The target was an activator of Hsp90 ATPase homolog 1-like protein from Bacteroidota.

Target sequence: MADIKKKVIVDTDSEKTFRVFLQDLGNWWPKAYTWSQDQLVALKVNPIVNGFFTEIGPYGFQSDWGRITKIDDNSITFYWQIGPSRAPEPNPERASEVEISFNNENGYTKILLEHRNFSKHGTEGDTYEEMMASSEGWDYILATFVEYLLTKAP

Starting binder sequence: MIYKVEFELFTSSGEKKEKTYEYDSDKSIGEFFKALMAFVELHSDLGINSIKLIQGSDPPEFDLADKGFIRVTQL

The predicted pose of the binder on its target:
Amino acid sequence: MADIKKKVIVDTDSEKTFRVFLQDLGNWWPKAYTWSQDQLVALKVNPIVNGFFTEIGPYGFQSDWGRITKIDDNSITFYWQIGPSRAPEPNPERASEVEISFNNENGYTKILLEHRNFSKHGTEGDTYEEMMASSEGWDYILATFVEYLLTKAP
Amino acid sequence: MIYKVEFELFTSSGEKKEKTYEYDSDKSIGEFFKALMAFVELHSDLGINSIKLIQGSDPPEFDLADKGFIRVTQL
């Protein structure tokens, strides 16, 4: 099972790119790629080790996407706690792992995404990886971020 | 795959109610949440206003505060 590796280059400096990625998550993440979809209230991130990415929906719905395991000035690593069933996977022993880094390249930012350990999701891990690696997975998600970032002042 | 969403609910008088729904994870990304919302809307008299994932739970479990809990299991 291969890891997913994606690269995107943007014309915004790395500090701003990383900040917008996290602070504006609920503005740019595709609603169709959430549990709540059109009823989404918010997407929140607590940007510290052991903080969470959390989806807020109607009727007080609060469900975490993953726990942050490492964060520094230009990168974040977190468990991906959404199982092959697309239900929450709050047990970290069944979670894959995502690392995203924002690397300065002469005023540009090179975004590197790696998603690994799909075997932790069990027997459907290979199929799950194939979907996330496809044009409808991380490629689509990152394209929506790039499009959103273009709407922000330099 | 078919998954079971299991509700254990308490009325304002403290009466315990149990209900079970099934969903097919292969049909769409949102099928889990649709099953959850179908339950909430069908039972609007319960006044559910808190549905919080319990970190580390296995199987996955949601805390409904004084209304009970939801447990998601594979059939």

All structures and binding effects described here were computed, not measured.

The first design was S50N+G56N, and its predicted binding was far stronger than that of the starting binder. These positions, in the loops flanking the binder's strand 3, kept their backbone hydrogen bonds to target Y59 and P90. Elsewhere, binder Y3 reached target P84 and binder Q74 hydrogen-bonded to target S85, while contacts with target S63 and D64 thinned. Neither asparagine added a contact of its own, so the size of the gain was unexplained. This design became the baseline.

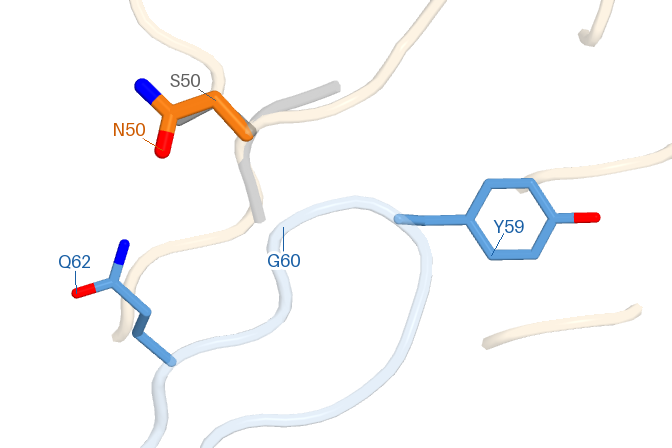
S50N beside target Y59, G60 and Q62, with the old side chain in gray, the new one in orange and target residues in blue. Throughout, dashed lines are the polar contacts of just the one model drawn; the text goes by what most predictions agree on, which may be fewer bonds.

Y3F+F33W pushed predicted binding sharply downward. In the binder's helix, W33 kept the phenylalanine's contacts with target W35, S36, P58 and F61 and added a hydrogen bond to Q39. In strand 1, F3 lost target P84, and binder Y23 and Q74 lost their hydrogen bonds to target S85. The larger ring may have shifted the binder, though the missing hydroxyl at position 3 could also have mattered.

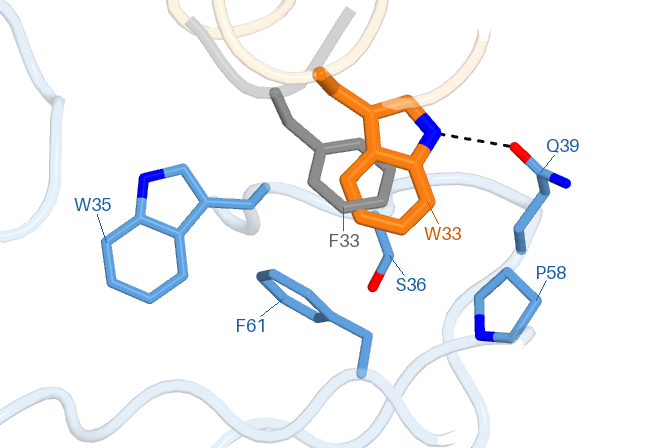
F33W among target W35, S36, Q39, P58 and F61.

With I51V+L53Y, the binder was expected to hold the target much less avidly. Both strand 3 residues kept their backbone pairing with the target, and V51 still lay against target F61. Y53, however, lost the leucine's contact with target P90, and binder N56 and D58 lost hydrogen bonds to target P90 and N91. Loosening along that target loop was a plausible cause.

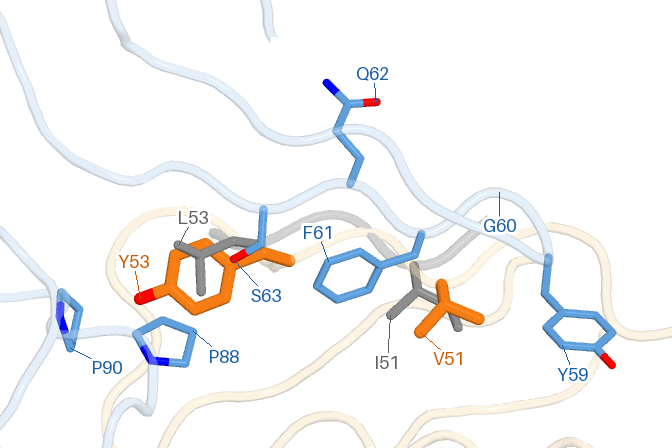
L53Y and I51V along target Y59 to S63, with P88 and P90.

As a result of N50D+P60I, much of the predicted affinity was lost. D50 kept its backbone bond to target Y59 and added a hydrogen bond to Q62, while I60, in a binder loop, still touched target P90. The losses lay further away, at target Y33, P84 and S85. An unwelcome negative charge or the removal of a loop-stiffening proline could have been responsible.

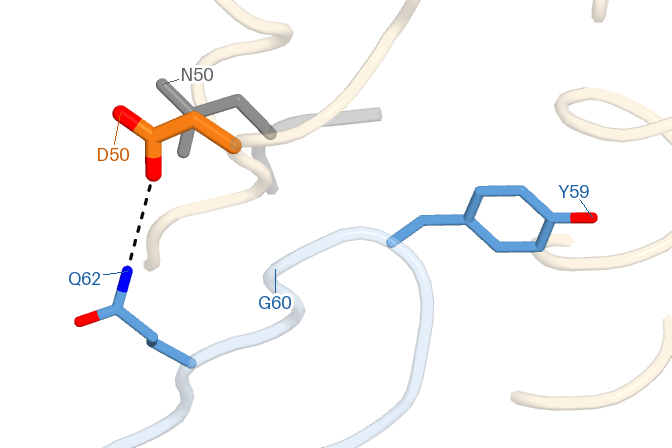
N50D beside target Y59, G60 and Q62.

The short version for I29L+F62L was that binding was likely much worse. L29, in the loop before the binder's helix, added target T34 and W35 to its contacts with Y33 and R86. In strand 4, F62 had rested against target F61 and P88, whereas L62 made no lasting contact, and hydrogen bonds to target P90 and N91 disappeared too. Leucine was probably too short to replace the ring on this hydrophobic patch.

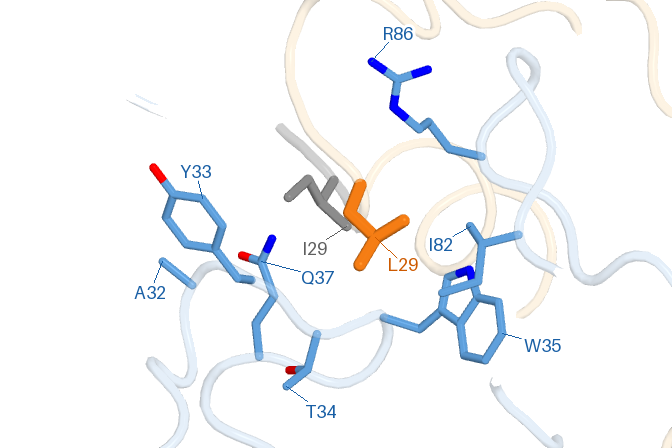
I29L near target Y33, T34, W35 and R86.

Computed binding strength for I48A+L53F was far below the baseline. Binder loop position 48 only grazed the target around Y59 with either side chain. F53 gained target F61 but lost P90, and binder I51, Q55 and N56 lost hydrogen bonds to target G60, D64 and P90. The strand seemed to sit less well, either because of the new ring or because alanine supported the preceding loop poorly.

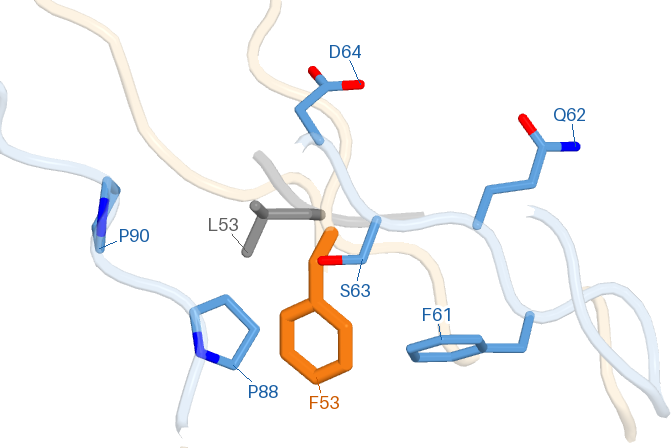
L53F among target F61, Q62, S63, D64, P88 and P90.

I29V+L53M moved predicted binding downward. The flexible M53 reproduced the leucine's contacts with target Q62, S63, P88 and P90. The smaller V29 kept target Y33 and traded R86 for T34, and binder D58 lost its hydrogen bond to target N91. These modest differences did not clearly account for the decline.

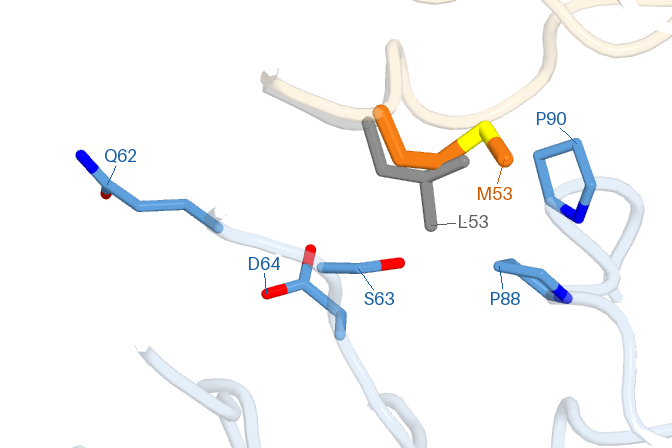
L53M near target Q62, S63, D64, P88 and P90.

With S25M+F32Y, the modelled binder gripped the target far less avidly. Binder S25 had nestled against target S85, but M25 no longer engaged the target from that loop. In the helix, Y32 kept target A87 and P88 but lost R86. Binder M1 and Y3 also came away from the target, despite a new salt bridge from binder K27 to target E124. The added bulk at either position may have displaced this edge of the interface.

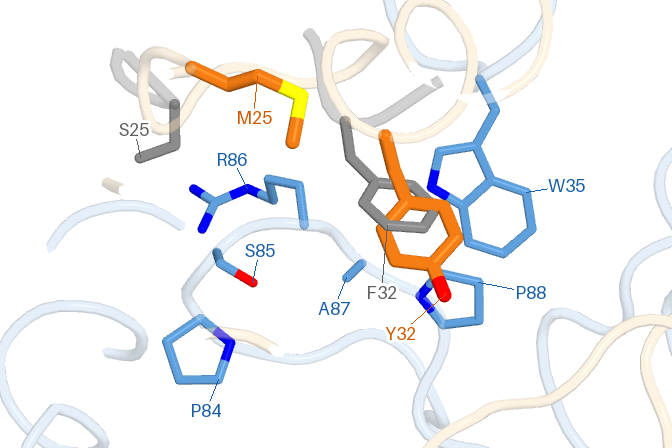
F32Y and S25M beside target W35 and the loop from P84 to P88.

As a result of F33H+T73R, predicted affinity was gained. H33 preserved the contacts with target W35, S36, P58 and F61 and added a hydrogen bond to the W35 backbone, suggesting that a compact polar ring suited the site. Binder Y3 and N50 also gained hydrogen bonds to target E124 and Q62. Position 73, in strand 5, stayed clear of the target, although an indirect contribution from arginine could not be excluded. Both swaps were carried into the new baseline.

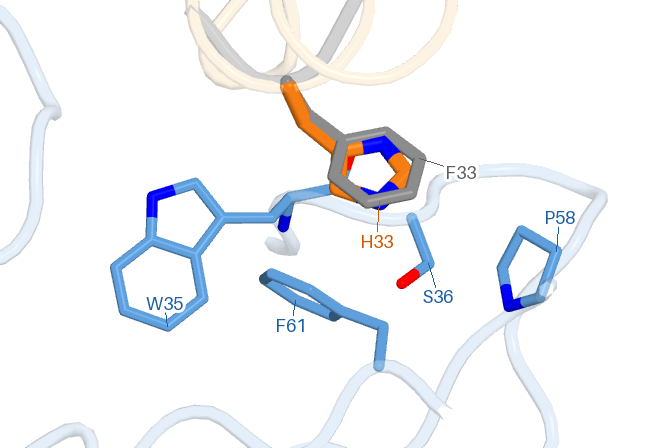
F33H among target W35, S36, P58 and F61.

For E41Y+N50D, the short version was a large likely drop in binding. In the binder's helix, Y41 still touched target Y59 but lacked the glutamate's hydrogen bond to it. D50 lost the asparagine's bonds to target Y59 and Q62, binder V40 and I51 slipped off Y59, and binder K52 left Q62. Both designs containing D50 had now fared badly, which cast suspicion on the charge without isolating it.

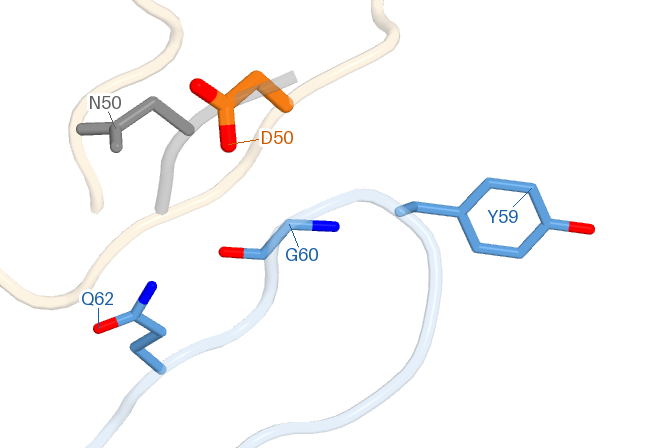
N50D next to target Y59, G60 and Q62.

Predicted binding strength for L36E+F62H fell far short of the baseline. Binder L36, in the helix, and F62 had both lain against target F61, with F62 also covering P88. The variant could not be placed reliably on the target, so its contacts were unknown. Putting a charge and a polar ring against this nonpolar surface would be expected to cost a good deal.

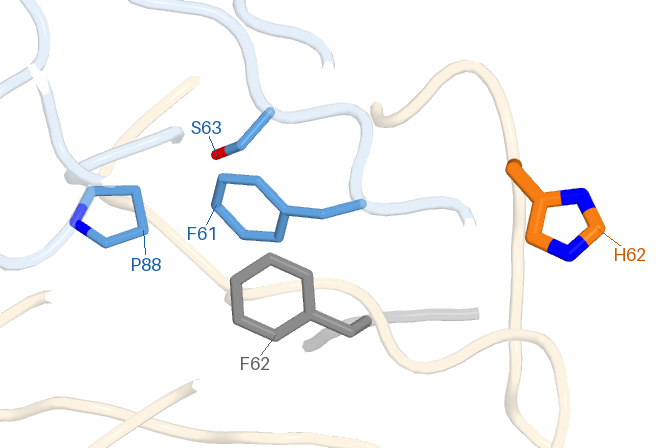
F62H near target F61, S63 and P88, with the variant laid onto the earlier design's pose.

I54E+Q55P left predicted binding essentially where it was. Position 54, in the binder loop after strand 3, only skimmed target P90 before and after. P55 kept the contact with target F52 but could not make the glutamine's hydrogen bond to target D64. That bond appeared dispensable in this pairing, and the swaps were not kept.

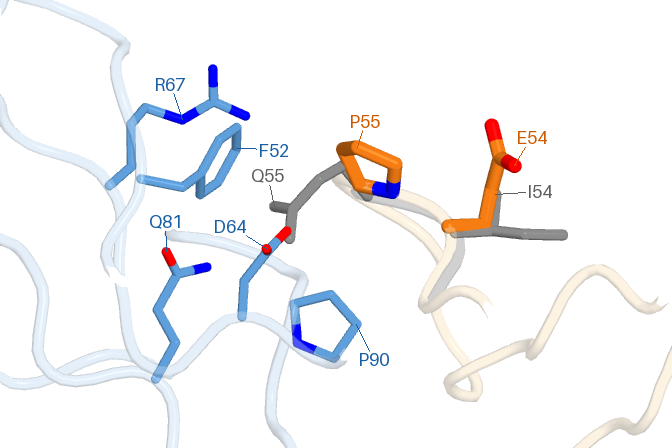
Q55P and I54E near target F52, D64, R67, Q81 and P90.

With M1F+P60N, the binder was predicted to bind much less avidly. Its N-terminal M1 had touched target E124, and its P60 had rested on target P90. No trustworthy complex emerged to show what replaced those contacts. Both designs that removed P60 had done poorly, consistent with the proline holding its loop in shape, though each carried another swap.

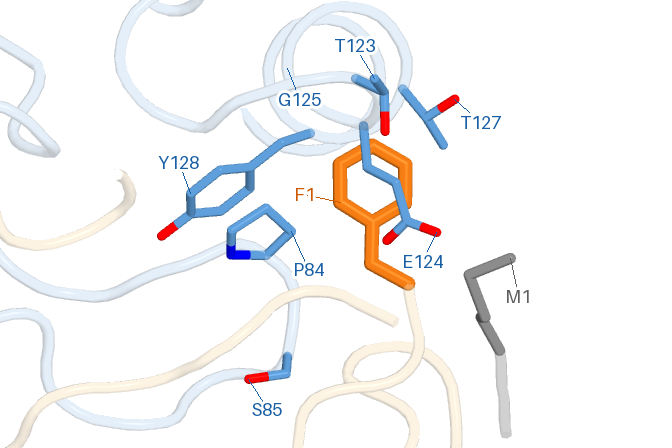
M1F near target P84, S85 and E124, with the variant laid onto the earlier design's pose.

As a result of L53F+D58Q, predicted affinity was neither appreciably gained nor lost. This time F53 kept target P90, along with Q62, S63 and P88, and traded D64 for E89. In the following binder loop, Q58 gave up the aspartate's hydrogen bond to target N91 and salt bridge to R94, while binder Q55 bonded to target Q81. Phenylalanine could evidently be accommodated at 53, and the salt bridge was either minor or compensated. The baseline stayed.

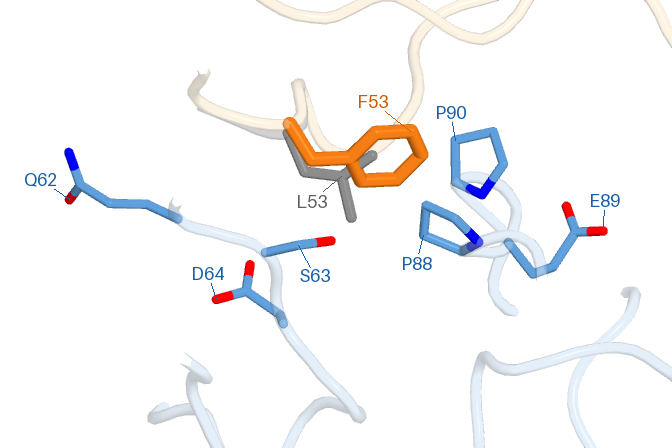
L53F beside target Q62, S63, D64, P88, E89 and P90.

The short version for M1I+K52R was likely little change in binding. I1 touched target E124 as methionine had. In strand 3, R52 kept the lysine's contact with target Q62 and added a hydrogen bond to its backbone and a salt bridge to target D64. Such bonds may barely repay the cost of shedding water, and neither swap was adopted.

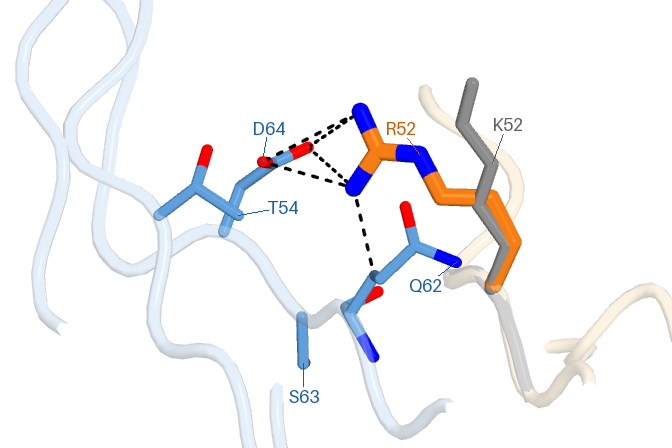
K52R near target T54, Q62, S63 and D64.

Computed binding strength for I29P+N49K was about level with the baseline. P29 held on to target Y33 but let go of R86, while binder loop position 49 remained at the fringe of target Y59 and G60. The R86 contact therefore looked optional, which also made its loss a weak explanation for the earlier I29V+L53M result. The baseline was unchanged.

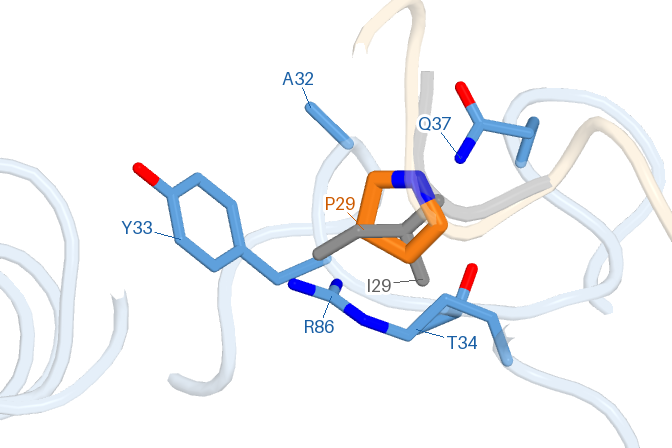
I29P near target A32, Y33, T34, Q37 and R86.

H33I+I51L nudged no small distance off the baseline's predicted binding, leaving it plainly weaker. I33 still met target W35 and F61 but lost S36, P58 and the hydrogen bond to the W35 backbone. L51 kept its strand pairing and target F61 but lost Y59, and binder N50 lost its bond to target Q62. The result fitted a preference for histidine at 33, although the changed branching at 51 may have shared the cost.

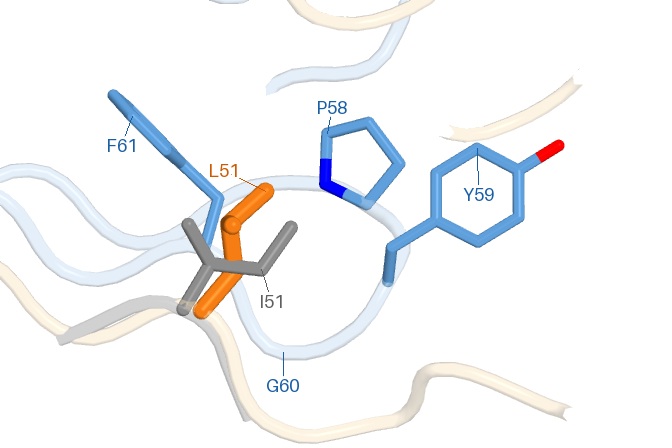
I51L beside target P58, Y59, G60 and F61.

With I51Y+N56F, the binder was expected to bind far less avidly. Binder I51 had fitted against target Y59 and F61 while pairing with the G60 and Q62 backbone, and binder N56 had bonded to the backbone of target P90. The modelled complex was too uncertain to read new contacts from. Tyrosine may have crowded the strand pairing, or phenylalanine may have disfavored the turn that glycine and asparagine had allowed.

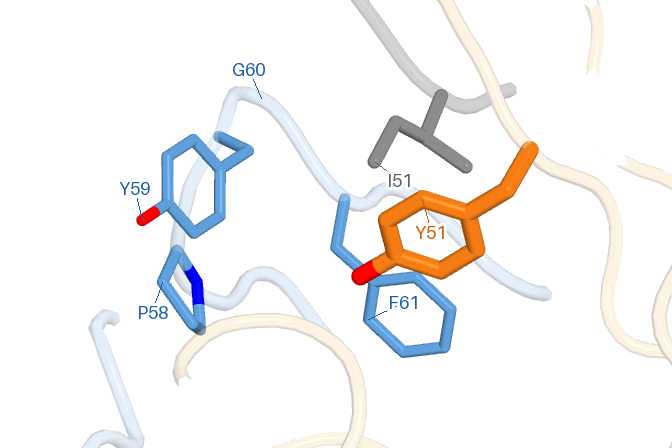
I51Y near target P58, Y59, G60 and F61, with the variant laid onto the earlier design's pose.

The best design overall carried F33H+S50N+G56N+T73R. It was predicted to bind far better than the starting binder, with a confidently modelled interface.

Final binder sequence: MIYKVEFELFTSSGEKKEKTYEYDSDKSIGEFHKALMAFVELHSDLGINNIKLIQNSDPPEFDLADKGFIRVRQL

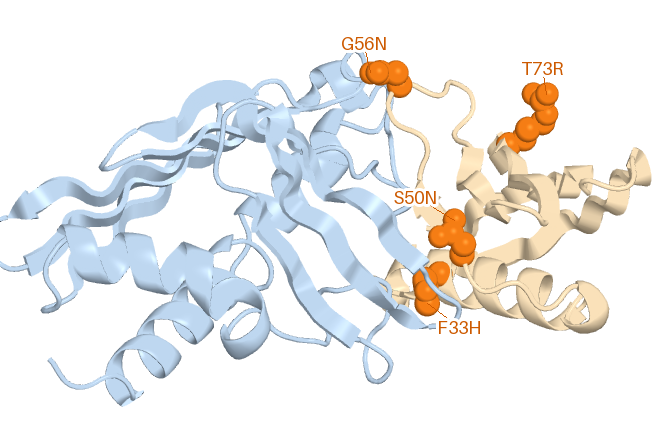
The whole final complex, with the target in pale blue, the binder in pale orange and side chains that differ from the start as orange spheres.

Since every swap was tested in a pair, the preferences at single positions remained inferences. The predictions favored a binder whose residues 50 to 53 paired by backbone hydrogen bonds with target Y59, G60 and Q62, with asparagine at 50, isoleucine at 51 and a hydrophobic residue at 53 reaching target P88 and P90. Around that strand, they favored nonpolar cover for target F61 and P88 from binder F32, L36 and F62, and contact with target Y59 from binder M37, V40 and a hydrogen-bonding E41. Histidine suited position 33, where it could bond to the target W35 backbone, while binder N56 and P60 held target P90. Binder Y3, Y23 and Q74 supplied hydrogen bonds at the edge, to target E124 and S85.

The predictions argued against aspartate at binder position 50, polar or charged replacements at 36 and 62, a smaller side chain at 62, added bulk at 25, 32, 33, 51 or 56, and removal of P60. Binder positions 49, 52, 54, 55 and 58 tolerated the swaps tried, but extra polar contacts alone did not reliably improve predicted binding.